Target, the protein component of ribonuclease P from Chloroflexota: MLNRKFRLTRSNDFQRVKQKGTSFAHPIMILIKLPNPDPLLRIGISAGRTVGNAVLRNRAKRRMRASLKGFIPQLQIGWDLVFLARKPITDATYTELIGAEKQLLERAGLFKHENESSSG

Starting binder, a nanobody: EVQLVESGGGLVQPGRSLTLSCAASGFTFGTYIEGWYRQAPGKQRELVAAIFGGITYEADSVKGRFTISRDNAKNSIYLQMNSLRPEDTALYYCAKHRIYETPDTIIISLPYWGQGTQVTVSS

In silico complex, binder last:
Amino acid sequence: MLNRKFRLTRSNDFQRVKQKGTSFAHPIMILIKLPNPDPLLRIGISAGRTVGNAVLRNRAKRRMRASLKGFIPQLQIGWDLVFLARKPITDATYTELIGAEKQLLERAGLFKHENESSSG
Amino acid sequence: EVQLVESGGGLVQPGRSLTLSCAASGFTFGTYIEGWYRQAPGKQRELVAAIFGGITYEADSVKGRFTISRDNAKNSIYLQMNSLRPEDTALYYCAKHRIYETPDTIIISLPYWGQGTQVTVSS
């Protein structure tokens, strides 16, 4: 029996974030955020068929998972996040992955040092 | 049960150094992020430094002056604080987050917090 904190890995949890969340786009990936009523941080990583075959999709997911780990200590809890790979990610360098993720996380206001109330 | 105990705070003059320690006990085996946060009067708690699997992060405001490290044998983390400034005055907290990971998902738990150790930098 899985702990409820792992429910983001289910199709329904990803679909809910995609449908109801706020999205931020970059040429190589999209970040979608949705408040989590439990004070957890859950990050889903997704690559659809537009990225390519299963090998390319799995590579994109592995690269995003690896690059996101460096940001995790800096991120606010209380969010469900989904990172969706876009087709150009297949040509992106690791440095470009890091840059895209940093930019998206900054625009979404998800870094802890940006934890001040800013909008009503 | 689980505990995080900070030590090493105190009153120091500007330009001096301090080393903070945080001893962890009672934690189950697993993957964790460990870090130092601080809260100055009238401000929100902010991340100062973190360590995860040998990878370190230091906030821009302290980069080059503060260094986080881990001693696995003592189950402890440290914050070496050099060139201290009055604006570093704060209550410093140790924190530890459990991480659960699958190929498609990363989940970061609520942090466990220590009680904090006071650092005061003044002449």

The site centres on target strand L41–I45 and the helical face bearing K61, R65, K69, I72 and P73. The binder's CDR3 pairs with the strand through the backbones of D104, I106 and I108, while CDR1 and CDR2 lie against the helical face. Numbering is sequential along each chain and follows no antibody scheme. All structures and binding outcomes are computed, not measured.

## Trial 1: positions 50 and 107

A50->I + I107->Y is predicted to weaken affinity, so the starting design remains the incumbent. Binder A50 rests on target P73, and binder I107 on target F6 and R42. Larger side chains may crowd these contacts, but the variant cannot be placed reliably.

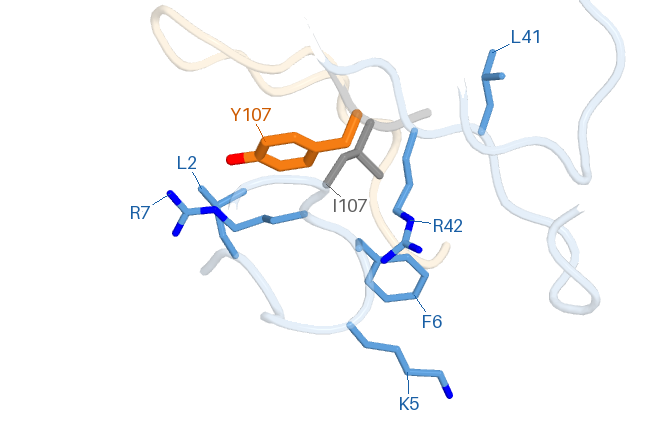
I107->Y beside target F6 and R42, with the old side chain gray, the new one orange and target residues blue. Each close-up shows one of several predicted models, with close polar atoms joined by dashes; the discussion ignores those that don't recur across predictions.

## Trial 2: position 109

S109->L renders the binder more potent in the prediction and is carried forward. Serine only grazes the target, whereas leucine lies against target F6 and L40, probably covering a hydrophobic patch. Binder L110 also gains a backbone hydrogen bond with target P39.

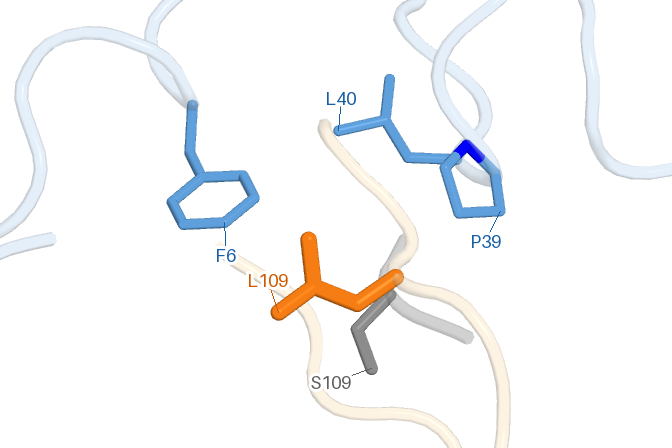
S109->L beside target F6, P39 and L40.

## Trial 3: position 110

According to the prediction, L110->I makes the binder worse at holding the target, and leucine stays. Isoleucine loses the backbone bond and most of the packing with target P39. Its branch close to the backbone may fit poorly here.

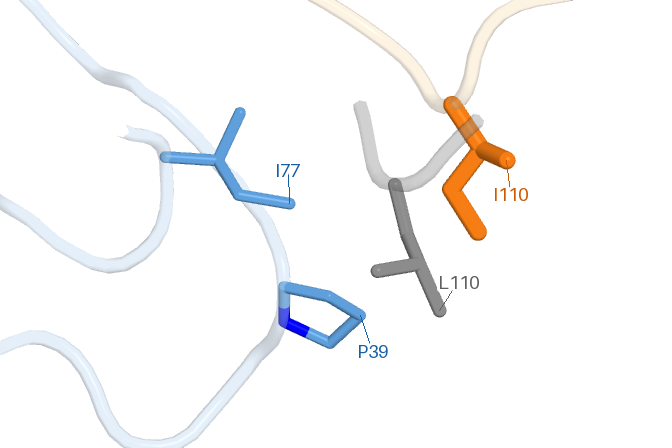
L110->I beside target P39 and I77.

## Trial 4: positions 33 and 105

Relative to the incumbent, I33->L + T105->M raises predicted affinity, and both are kept. Binder L33 retains target P73 but releases I72. Methionine gives up a hydrogen bond to target L8 while packing against R7 and L8, and binder I55 settles against target K69 and G70. Neither substitution can be credited alone.

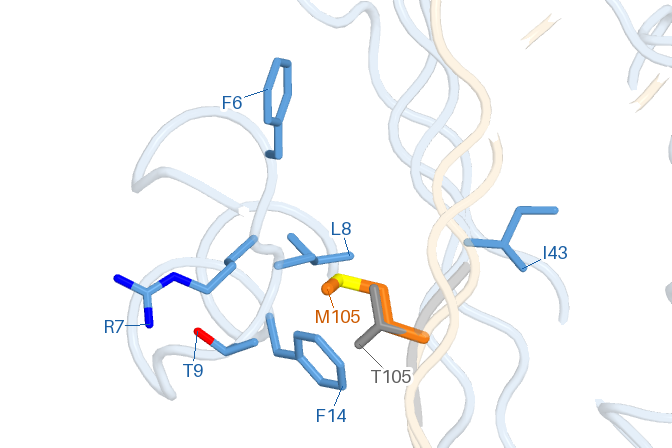
T105->M beside target R7, L8 and T9.

## Trial 5: positions 33 and 99

The modelled L33->I + I99->W mutant looks like a large step backward and is discarded. Binder position 33 still meets target P73. Tryptophan adds packing against target K69 and I72, but binder I55 loses its contacts there, suggesting that the bulky ring displaces CDR2.

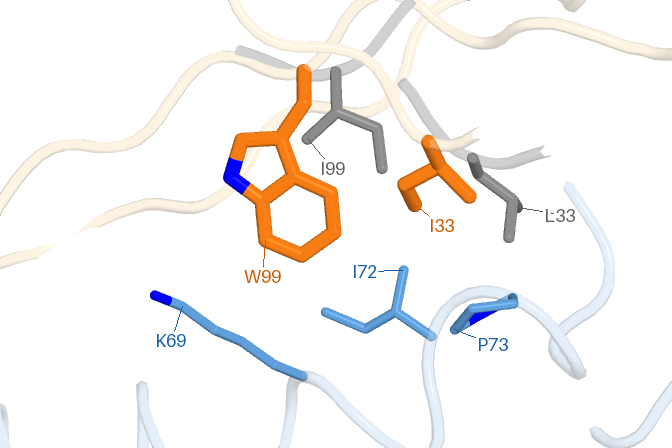
L33->I + I99->W beside target K69, I72 and P73.

## Trial 6: positions 52, 55 and 104

F52->D + I55->Q + D104->Q greatly weakens predicted affinity and is rejected. No dependable bound arrangement emerges. Polar residues replace two hydrophobic side chains around target K69, and the charge that paired with target K61 disappears. Any of these losses could matter.

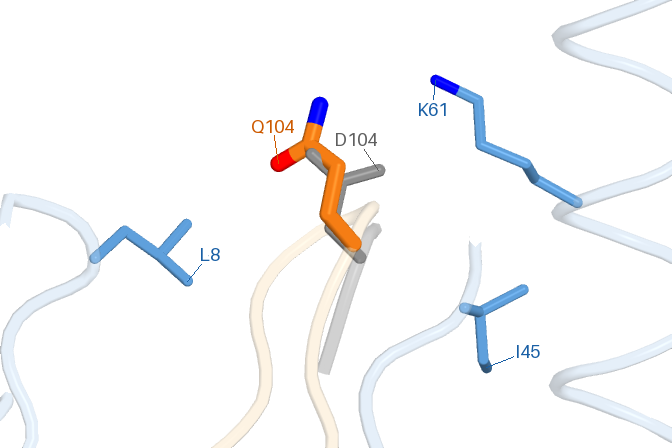
D104->Q beside target I45 and K61.

## Trial 7: positions 101 and 109

E101->Y + L109->W renders the modelled binder far less potent, so the incumbent stands. Tyrosine still touches target R65 and K69 but cannot form glutamate's salt bridges. Tryptophan keeps target L40 and loses F6. Lost charge pairing and poorer shape fit are both plausible causes.

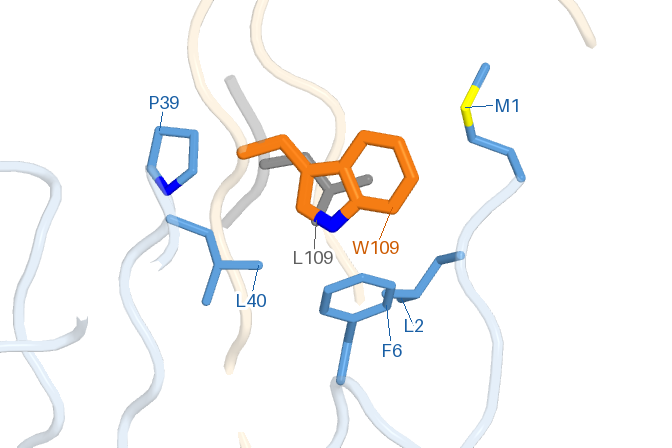
L109->W beside target F6 and L40.

## Trial 8: positions 101 and 107

By the prediction, E101->Q + I107->Y loosens the binder's hold, and neither is retained. Neutral glutamine forfeits the salt bridges to target R65 and K69, while tyrosine loses target F6. The same kinds of contact are lost as in trial 7, and their effects again cannot be separated.

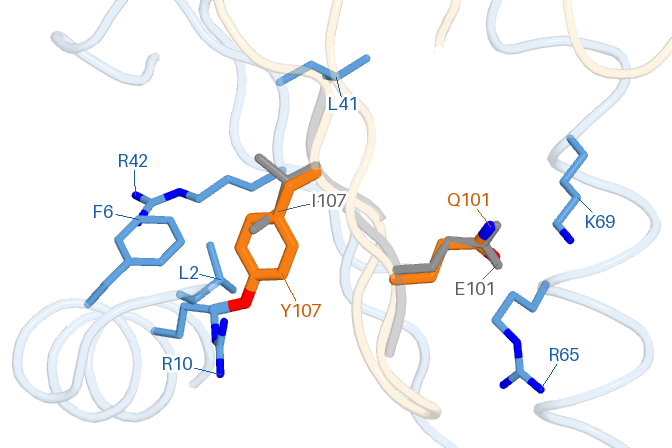
E101->Q + I107->Y beside target F6, R42, R65 and K69.

## Trial 9: positions 33, 102 and 107

Against the incumbent, L33->V + T102->E + I107->L lowers computed affinity and is dropped. Valine keeps target P73, glutamate hardly reaches target R65, and leucine exchanges target L2 for L40. These modest shifts explain little, although binder I55 again loses target K69 and G70.

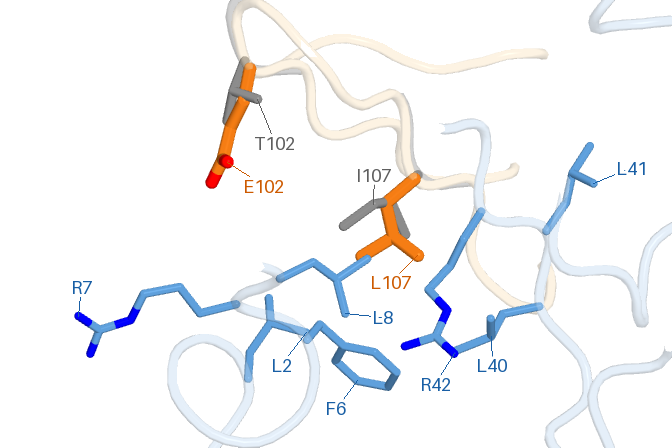
T102->E + I107->L, with target F6, L40 and R42.

## Trial 10: positions 108 and 110

The I108->N + L110->Y mutant looks like a major setback in predicted binding and is set aside. Its position on the target is uncertain. Binder I108 lies against target L41 and I72, a hydrophobic setting likely to disfavor asparagine. Tyrosine may also be too large beside target P39.

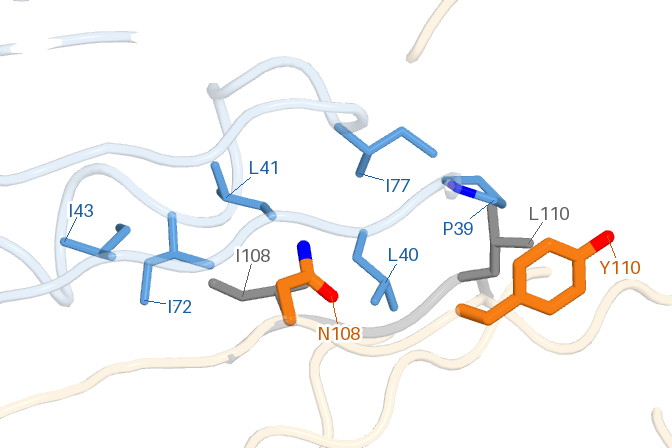
I108->N + L110->Y beside target P39, L41 and I72.

## Trial 11: positions 97 and 110

H97->Q + L110->A improves predicted affinity, giving a new incumbent. Glutamine, like histidine, only brushes target I77. Alanine keeps contact with target P39 and restores the backbone bond, which lapsed in trial 4. A small side chain may ease that pairing, though its effect is not isolated.

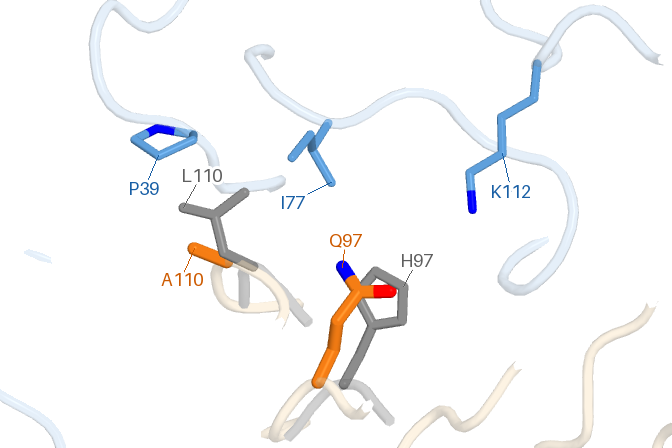
H97->Q + L110->A beside target P39, I77 and K112.

## Trial 12: position 105

M105->W leaves the modelled binder about as potent as before, and methionine stays. Methionine touches target L8, while tryptophan also reaches T9, F14 and R42–G44. This broader contact brings no evident benefit, and the contacts do not show why.

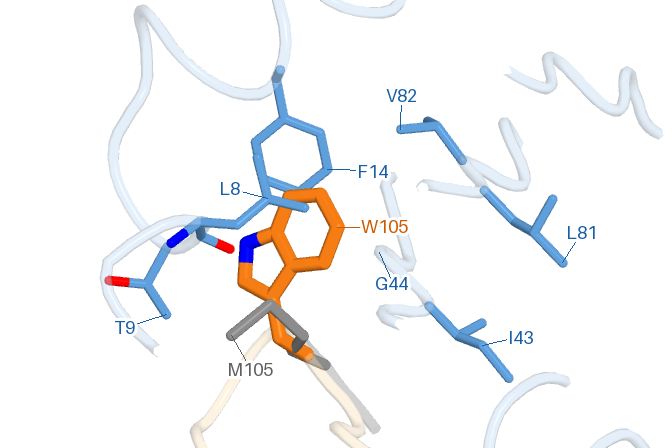
M105->W beside target L8, T9, F14 and I43.

## Trial 13: positions 99 and 105

According to the prediction, I99->V + M105->T makes the binder no clearly better or worse at holding the target, so the incumbent remains. Valine loses a marginal contact with target I72, and threonine meets target L8 and T9. Binder position 105 appears tolerant of very different sizes.

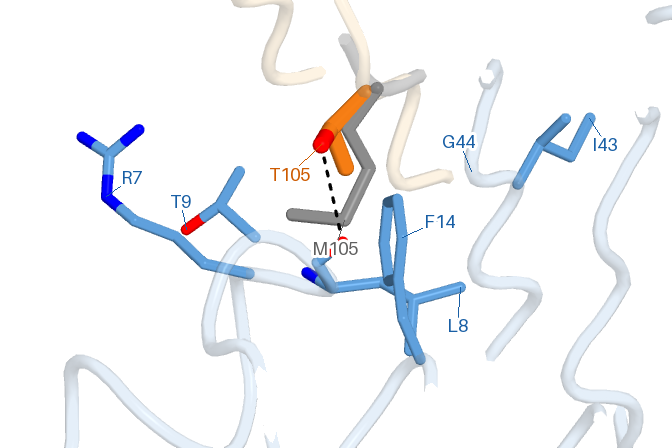
M105->T beside target L8, T9 and F14.

## Trial 14: positions 57 and 102

With the incumbent as baseline, Y57->L + T102->D lowers expected affinity and is not adopted. Leucine preserves contact with target P73 and Q74, and aspartate gains a salt bridge to target R10. The contacts do not explain the decline, though an aromatic ring may suit the proline better.

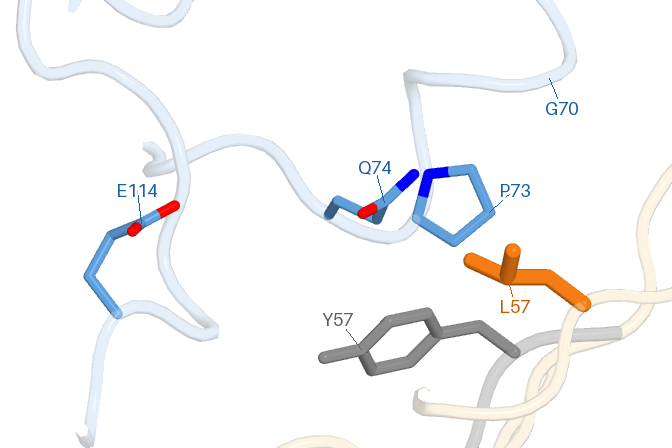
Y57->L beside target P73, Q74 and E114.

## Trial 15: positions 52, 58 and 105

The F52->Y + E58->Y + M105->T mutant looks like an improvement in the prediction and is kept. Binder Y52 retains target K69 and adds I72, while binder Y58 makes no lasting contact. Threonine meets target T9 in place of L8, and binder I107 regains target F6. Since M105->T was part of a neutral pair in trial 13, the tyrosines may contribute, but neither is tested alone.

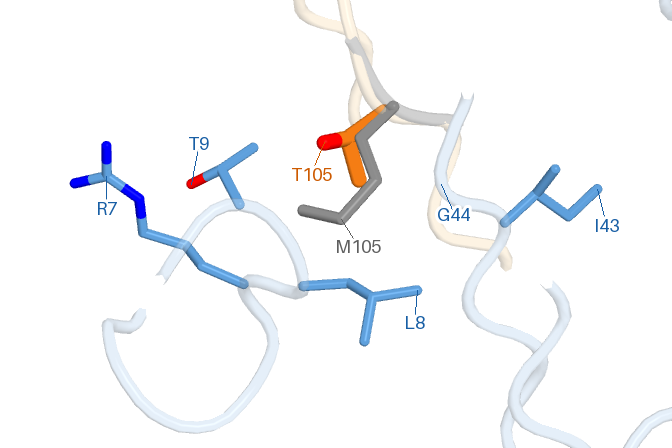
M105->T beside target R7, L8 and T9.

## The resulting interface

The design from trial 15 is the best overall: EVQLVESGGGLVQPGRSLTLSCAASGFTFGTYLEGWYRQAPGKQRELVAAIYGGITYYADSVKGRFTISRDNAKNSIYLQMNSLRPEDTALYYCAKQRIYETPDTIIILAPYWGQGTQVTVSS

It carries I33->L + F52->Y + E58->Y + H97->Q + S109->L + L110->A. Its interface is modelled with confidence, and its predicted binding is far better than that of the starting design.

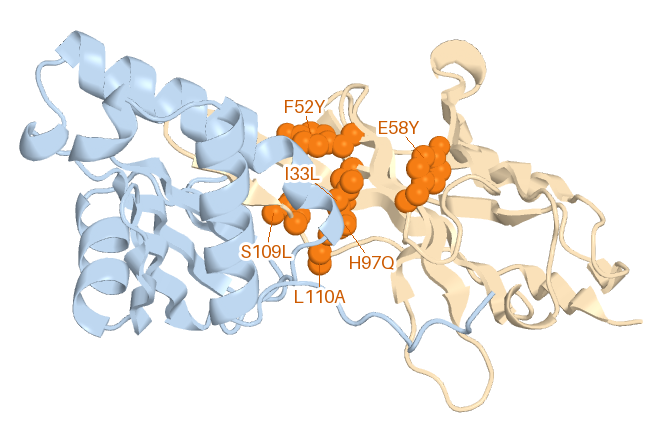
The final complex, with the target pale blue, the binder pale orange and side chains that differ from the start as orange spheres.

The predictions favor a CDR3 whose backbone at positions 104, 106, 108 and 110 pairs with target I45, I43, L41 and P39, respectively. Aliphatic side chains line this stretch: binder I106 and I108 cover target I72, while binder I107 and L109 cover target F6. Leucine at 109 is the only gain traced to a single substitution. Acidic binder residues at 101 and 104 complement target K69 and K61. On the helical face, the favored design has aromatics at binder 52 and 57 and aliphatics at 33 and 55. Alanine suits binder position 110, and 105 accepts threonine, methionine or tryptophan.

The predictions argue directly against isoleucine at binder position 110. With less certainty, because these substitutions came in combination, they also disfavor removing the charges at 101 or 104, placing small polar or amide side chains at 52, 55 or 108, and adding bulk at 50, 99, 107 or 110, or beyond leucine at 109.